The target is the N-acetylmuramoyl-L-alanine amidase domain protein.

Target sequence: MKFNNEFNLGANEGSPNKARKRFIIIHDTGNDNNKGANSGRNEAAYMKSHWRNAYTHAIVDDTNVYIVGAPEYVAYGAGMVANDNSPMQIELAHVDSKKRFDKSYRLWIETIQYFAKKYGIPLTLDTDIHLNGIKTHKWVSENIWGDHTDPYGYLAKWGISKRQLQLDLVKTNTSNVANEYYQSARQVKALTSVSRYKDKGFKNKVDTYPKGTLFDINATVKYGSITRFKLANGLYITSNKKYVQKIK

Starting binder: DDDDDEDNELLLDMNSLLVQIKKALIKKLARLYGVDDDDDDDDDDDDDGTSSSREYRRLARQIDRRLRRIAEAIANMARMRREMRRMRRRRRRR

The two are predicted to dock like this:
């Protein structure tokens, strides 16, 4: 996963204490006055400058996962006891359209899944206090301490029930990958500049072609959970629907 | 450390008990003052706040604050116990 480190807390900021790897705590920012294009950035910047009052580890919008509090260390997101038991607290920033929400929700789920795997935390939702898992700030308030109800109200605003969240947490990215990456094509058109690479991991760039370029696809290959297009000359390009359009 | 893990599980149980006590007290208080015990924090501008309703809200906030301070005190004691164990381990390893 790719993280935005513009607003990381510095060496003299935030808690120096490691958290127990019990709960990933999930939030929404609760700030409908901040839902424009920079909503995640603005929330991260605010937390950076006001960390003594409150901060979380991550803030997610439709394009970025901003890191503020150092992962695995205590953050100030949900009260002392819950904070001591959470190596990762993740905020969902508000956005101003369904299209942006869908992207932000998907990225937020991916972020939760990434850190759950990293810390060995099961992808359960709001289970018993003696079980590790994903816990909402609402659950923390009801079972540990607090007066918060997030993120359920915000999710419900966009049509995501608790049951749907529970299901989405355990879904593999394969179905989301199929929506974002072509599974096959014989020819694609560049929607932006598109680079050719020697490898599937895109570590060894060869050159870059402009918007409108047509690429003839020799094969579609797997690269982890996503796909890549392989050209007849053995080079690879993106199969991401954001950057290429299937012609045939 | 098994002892630190056991203390943490106890701390979580004590916090859960305090939340249950808070909810029970607020519910009894709501009945005594004849108010709806729904905790909907509605910022409706209607002043439906009778003298009883305002007193209920004041007392409910006091209950919350006092129990919260107990929860924080218990959490701080658990932190002190953990630090004492760390100091004993360092001395034994010298």
């Amino acid at each position: 996963m790719k993280f935005n480190n513009e607003f990381n807390l510095g060496a003299n900021e935030g808690s120096p204490n490691k958290a127990r790897k019990r709960f990933i705590i999930i939030h929404d920012t609760g700030n409908d006055n901040n839902k424009g294009a920079n909503s995640g950035r603005n929330e991260a910047a605010y937390m950076k400058s006001h960390w003594r009052n409150a901060y979380t580890h991550a803030i997610v919008d439709d394009t970025n996962v901003y890191i503020v509090g150092a992962p695995e260390y205590v953050a100030y997101g949900a009260g002392m006891v819950a904070n001591d038991n959470s190596p990762m607290q993740i905020e969902l920033a508000h956005v101003d359209s369904k299209k942006r929400f869908d992207k932000s929700y998907r990225l937020w789920i991916e972020t939760i899944q990434y850190f759950a795997k990293k810390y060995g935390i099961p992808l359960t939702l709001d289970t018993d206090i003696h079980l590790n898992g994903i816990k909402t700030h609402k659950w923390v308030s009801e079972n540990i301490w607090g007066d918060h109800t997030d993120p359920y109200g915000y999710l419900a605003k966009w049509g995501i029930s608790k049951r749907q969240l529970q299901l989405d947490l355990v879904k593999t990215n394969t179905s989301n990958v199929a929506n974002e990456y072509y599974q096959s094509a014989r020819q694609v058109k560049a929607l932006t500049s598109v680079s050719r690479y020697k490898d599937k991991g895109f570590k060894n760039k060869v050159d870059t072609y402009p918007k409108g370029t047509l690429f003839d696809i020799n094969a579609t290959v797997k690269y982890g959970s996503i796909t890549r297009f392989k050209l007849a000359n053995g080079l690879y390009i993106t199969s991401n629907k954001k950057y290429v359009q299937k012609i045939k | 450390d098994d002892d630190d893990d056991e203390d943490n599980e106890l701390l979580l149980d004590m916090n859960s008990l305090l939340v249950q006590i808070k909810k029970a007290l607020i519910k009894k208080l709501a009945r005594l003052y004849g108010v709806d015990d729904d905790d909907d924090d509605d910022d409706d501008d209607d002043d439906d706040g009778t003298s009883s309703s305002r007193e209920y809200r004041r007392l409910a906030r006091q209950i919350d604050r006092r129990l919260r301070r107990i929860a924080e005190a218990i959490a701080n004691m658990a932190r002190m116990r953990r630090e004492m164990r760390r100091m004993r381990r360092r001395r034994r390893r010298r």

All structures and binding outcomes here are predicted by computation; none was measured in an experiment.

With the starting binder as the parent sequence, what follows from the swaps D13→E/L67→M/R82→L?

Result: The variant is computed to be strongly unfavorable. On binder helix 1, D13 hydrogen-bonds to target H130, which the longer E13 only grazes. On helix 2, M67 loses leucine's packing against target W145, while position 82 has no lasting contact either way. Binder K22 also leaves that tryptophan, suggesting a wider disturbance.

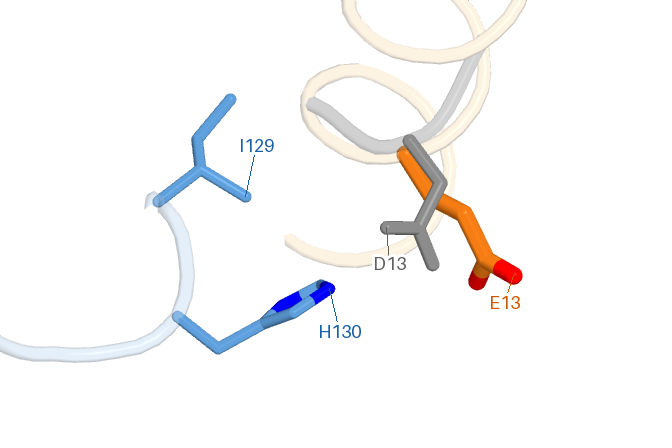
D13→E beside target I129 and H130, with the old side chain gray, the new one orange and target residues blue. Each close-up shows one of several predicted models, with close polar atoms joined by dashes; the text counts only contacts that most of the models share.

How does the binder fare with L18→F/K22→L/K23→Y, all on helix 1?

Result: This set is computed to be highly unfavorable, with no reliable placement on the target. In the parent sequence, K22 lies against target W145, while L18 and K23 brush target W145 and E142, respectively. Lysine's long, charged side chain may suit the aromatic ring, but no swap is tested alone.

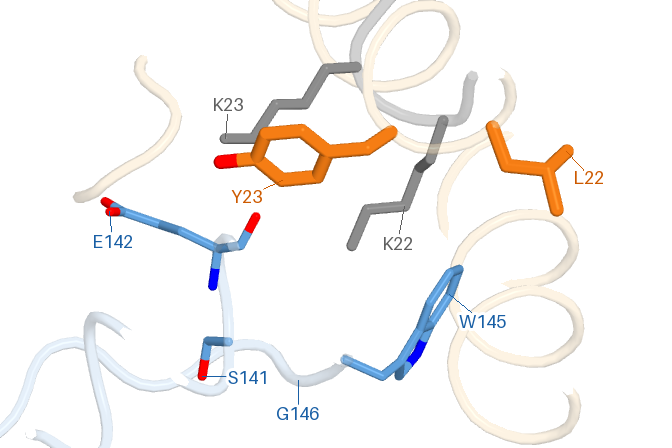
K22→L/K23→Y overlaid on the parent's pose, near target E142 and W145.

What happens with K22→M/K23→H/A75→I, which spans both helices?

Result: The change is computed to be very unfavorable. Binder K22 is replaced again, and a branched side chain succeeds the small A75 that rested on target M80. Crowding is plausible, although the complex is too uncertain to show it.

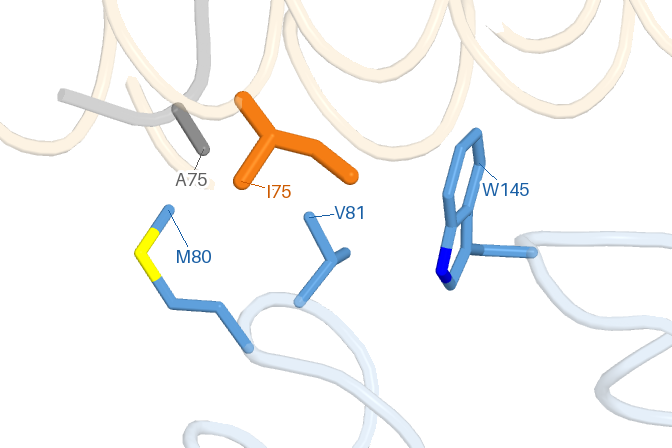
A75→I near target M80, V81 and W145.

Does L18→Y/V19→I/K22→S help or hurt?

Result: Together these swaps are computed to be strongly unfavorable, and no dependable binding arrangement emerges. Binder V19 sat among target E142, I144 and W145, with L18 and K22 also at the tryptophan. Enlarging two side chains while shortening the third may spoil that fit.

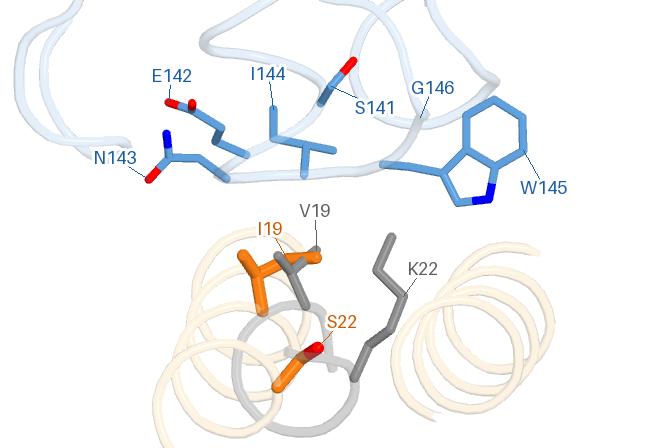
V19→I/K22→S beside the target stretch from S141 to G146.

What is the effect of D4→L/N8→D/R68→K?

Result: It is computed to be markedly unfavorable, leaving the binder's position unresolved. Early in helix 1, D4 made a backbone hydrogen bond with target R20, and N8 touched that arginine and hydrogen-bonded to target N85. Binder R68 lay against target W145. Aspartate lacks asparagine's side-chain hydrogen-bond donor, which could contribute.

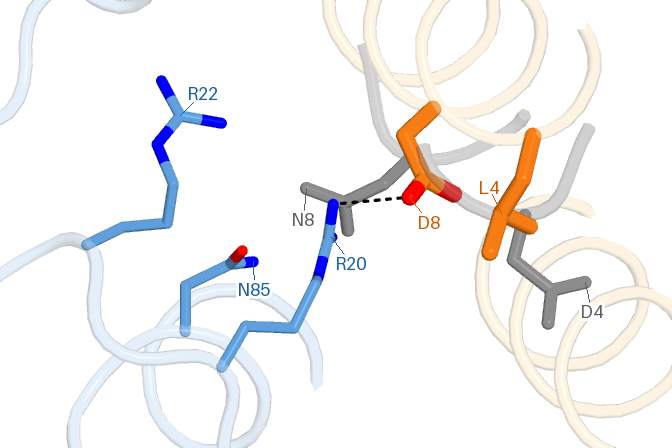
D4→L/N8→D with target R20, R22 and N85.

How does S16→T/L67→S/R82→N compare with the parent sequence?

Result: The variant is computed to be very unfavorable and cannot be placed with confidence. Binder S16 only skimmed target I129 and N143, and R82 had no regular partner. One possible cost is at binder position 67, where small, polar serine offers target W145 little hydrophobic surface.

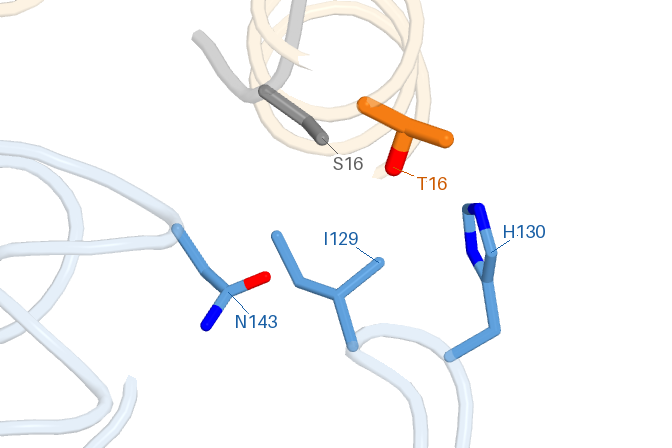
S16→T near target I129, H130 and N143.

What comes of D4→Q/L67→F/R79→L?

Result: These swaps are computed to be strongly unfavorable, and the binder shifts. Its Q4 keeps the backbone hydrogen bond with target R20, but F67 disengages from target W145. Binder L79 still meets target M80 yet cannot replace arginine's salt bridge to target D84. A new bridge from binder R68 to target D147 apparently fails to compensate.

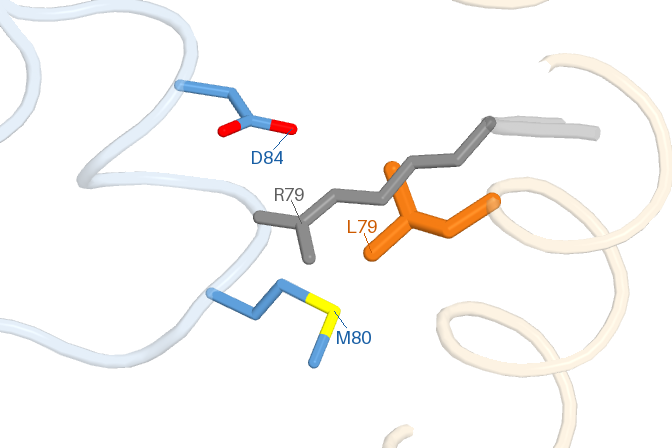
R79→L beside target M80 and D84.

Where does N8→Q/K23→F/A75→L leave the design?

Result: The combination is computed to be highly unfavorable, with no trustworthy complex to inspect. Glutamine lengthens the amide side chain that bonded to target N85, leucine adds bulk by target M80, and phenylalanine removes a positive charge near target E142. Any of these might matter.

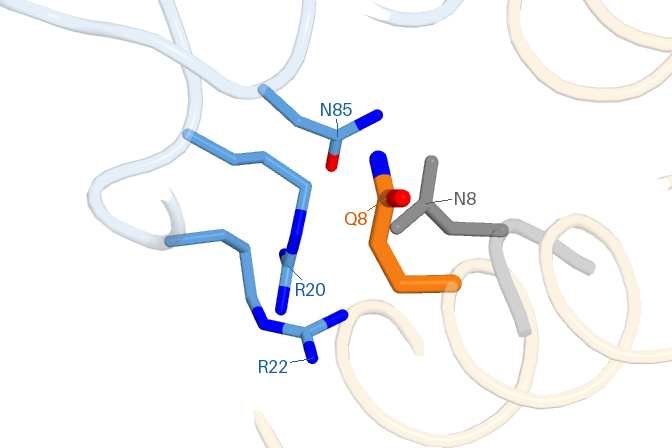
N8→Q among target R20, R22 and N85.

What should we expect from E9→M/L18→M/R68→E?

Result: The outcome is computed to be strongly unfavorable. Binder M9 lies against target R22 and H130 but loses glutamate's salt bridge to the first and hydrogen bond to the second, suggesting that packing cannot replace charge here. Binder E68 stays on target W145, whereas binder positions 18, 19 and 22 lose touch with it.

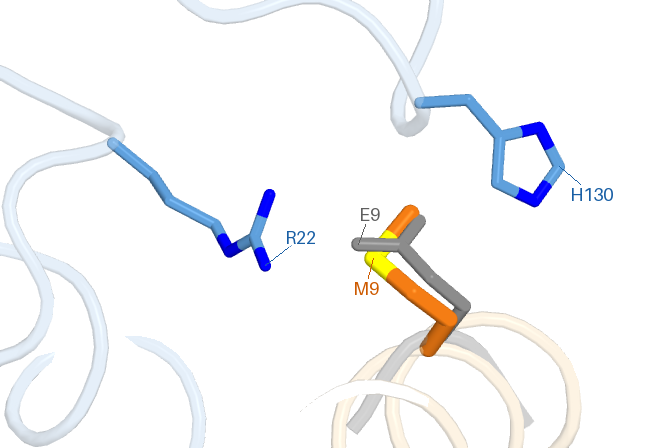
E9→M beside target R22 and H130.

How does helix 1 respond to S16→L/V19→N/K23→N?

Result: This variant is computed to be unfavorable, though less severely. Binder L16 gains packing against target I129 and N143, while N23 has no stable contact. Binder N19 trades valine's packing on target E142, I144 and W145 for a hydrogen bond to the E142 backbone, probably a poor exchange on a largely nonpolar patch.

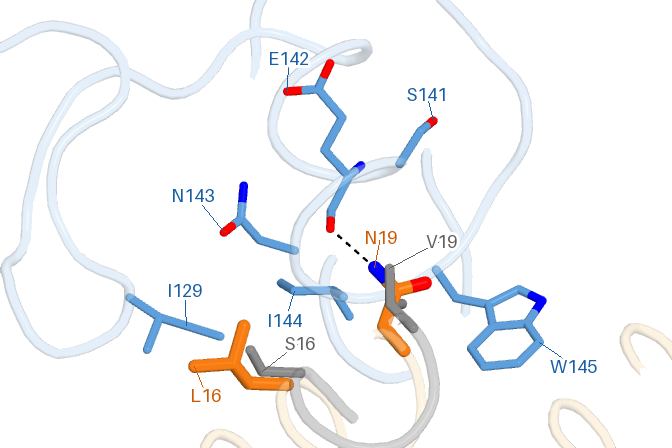
S16→L/V19→N near target I129 and S141 through W145.

What does E9→L/L18→W/R79→N do?

Result: It is computed to be very unfavorable, and the binding geometry becomes uncertain. Neither new residue at binder positions 9 and 79 can form the former salt bridges to target R22 and D84. That may explain the decline, although bulky binder W18 could also crowd target W145.

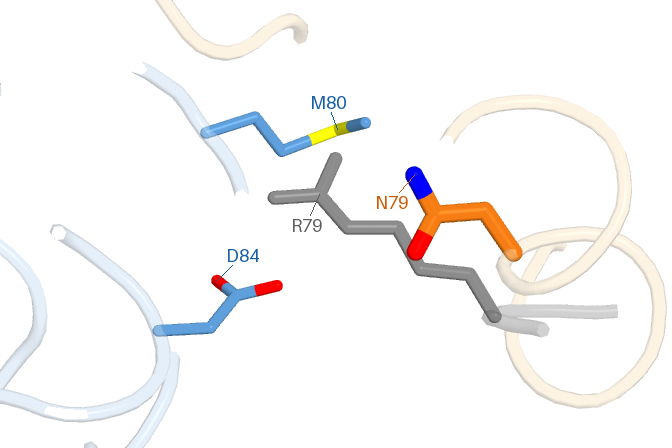
R79→N with target M80 and D84.

How does the binder fare with N15→A/R68→K/A71→H?

Result: The variant is computed to be favorable and becomes the parent sequence. On helix 2, A71 had no lasting contact, but H71 reaches target V81, I144 and W145. On helix 1, A15 keeps target I144 and gives up V81, while binder K68 retains target W145. The smaller alanine may make room for histidine's ring, though their contributions cannot be separated.

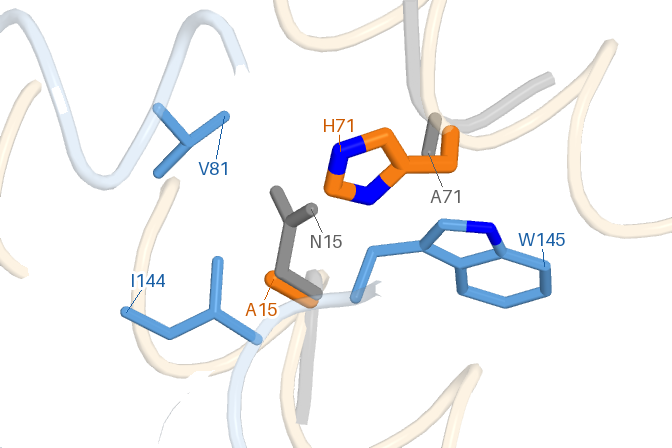
N15→A/A71→H beside target V81, I144 and W145.

What happens when this parent sequence receives L11→E/K28→A/D64→T?

Result: These swaps are computed to be favorable and are carried forward into a new parent sequence. Binder E11 preserves contact with target V81, despite bringing negative charge near target D84. Binder A28 has no persistent contact, and T64 only grazes target W145, like their predecessors. These contacts do not explain the gain. Elsewhere, binder D4 takes over from D5 in bridging to target R20, and binder N8 gains a hydrogen bond to target R22.

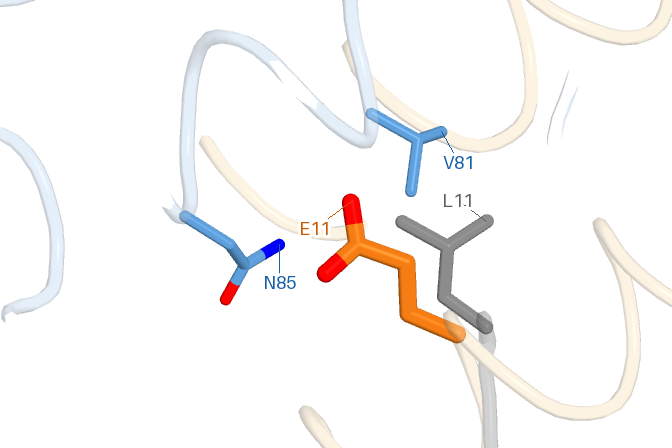
L11→E near target V81 and N85.

Does L18→Q/V19→E/H71→L help or hurt?

Result: The set is computed to be strongly unfavorable, yielding no credible bound arrangement. Binder L18 and V19 both covered target W145, where polar replacements may fit poorly. In the parent sequence, H71 also hydrogen-bonds to the backbone of target M80 and V81, which leucine's side chain cannot do.

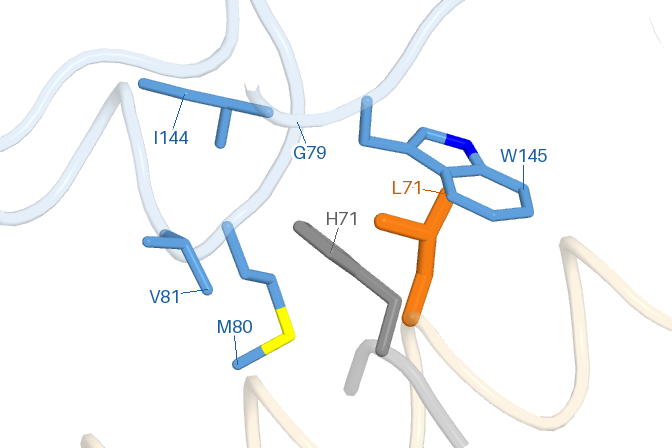
H71→L overlaid on the parent's pose, near target M80, V81, I144 and W145.

What is the effect of A15→E/V19→A/L67→F?

Result: Against the parent sequence, it is computed to be highly unfavorable. Binder E15 keeps target V81 but loses I144, and binder A19 keeps target N143 and I144 but loses W145. Binder F67 and L18 also part from that tryptophan, so uncovering its ring is a likely cost.

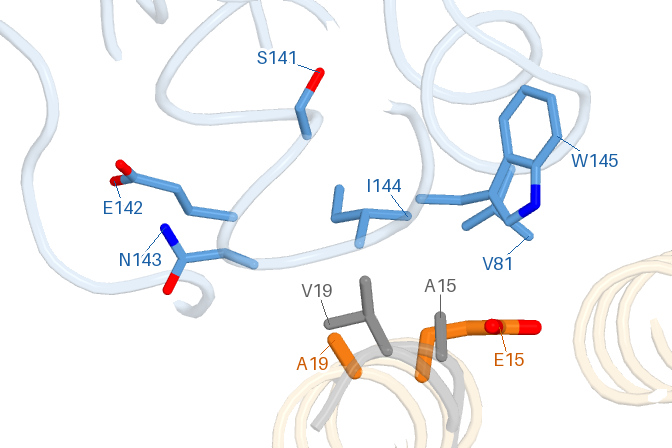
A15→E/V19→A with target V81 and S141 through W145.

What comes of D4→F/D5→W/E11→V, early in helix 1?

Result: The variant is computed to be unfavorable, so the parent sequence stands. Neither aromatic residue engages the target consistently, and binder D4's salt bridge to target R20 disappears. Binder V11 still touches target V81 and removes the like-charge pairing with target D84, but losing the acids near the arginine may outweigh that relief.

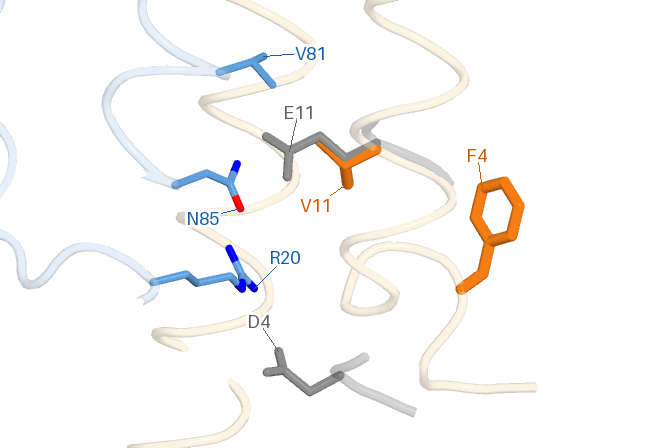
D4→F/E11→V near target R20, V81 and N85.

The best design overall carries L11→E/N15→A/K28→A/D64→T/R68→K/A71→H and is computed to be strongly favorable relative to the start, with a confidently predicted interface.

Final binder: DDDDDEDNELELDMASLLVQIKKALIKALARLYGVDDDDDDDDDDDDDGTSSSREYRRLARQITRRLKRIHEAIANMARMRREMRRMRRRRRRR

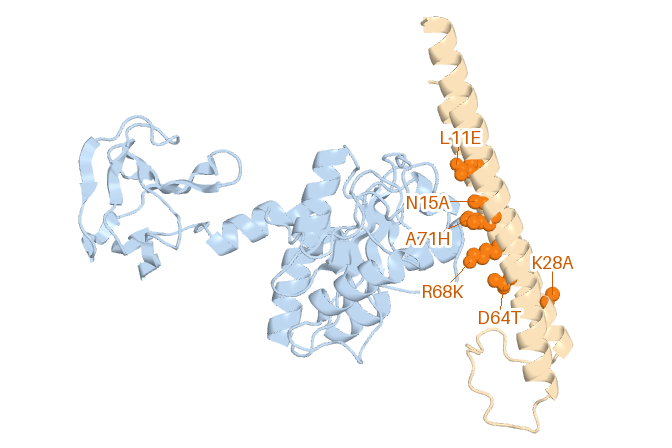
The final complex, with the target pale blue, the binder pale orange and side chains that differ from the start as orange spheres.

The predictions favor a binder that covers target V81, I144 and W145 from both helices. Helix 1 supplies small A15, aliphatic L18 and V19, and the long chain of K22. Helix 2 supplies L67, K68 and H71, whose ring combines packing with hydrogen bonds to the target backbone. Nearby, hydrophobic binder L12 meets target F23 and I129, and small binder A75 fits against target M80 and V81.

Around this patch, the predictions favor complementary polar groups: acids at binder positions 4 and 9 for target R20 and R22, aspartate at 13 for target H130, asparagine at 8 for target R22 and N85, and arginine at 79 for target D84.

They disfavor variants that remove those salt bridges, enlarge binder A75, or replace binder V19, K22 or L67, even with hydrophobic residues. Because every swap came with others, these preferences for individual positions remain inferences.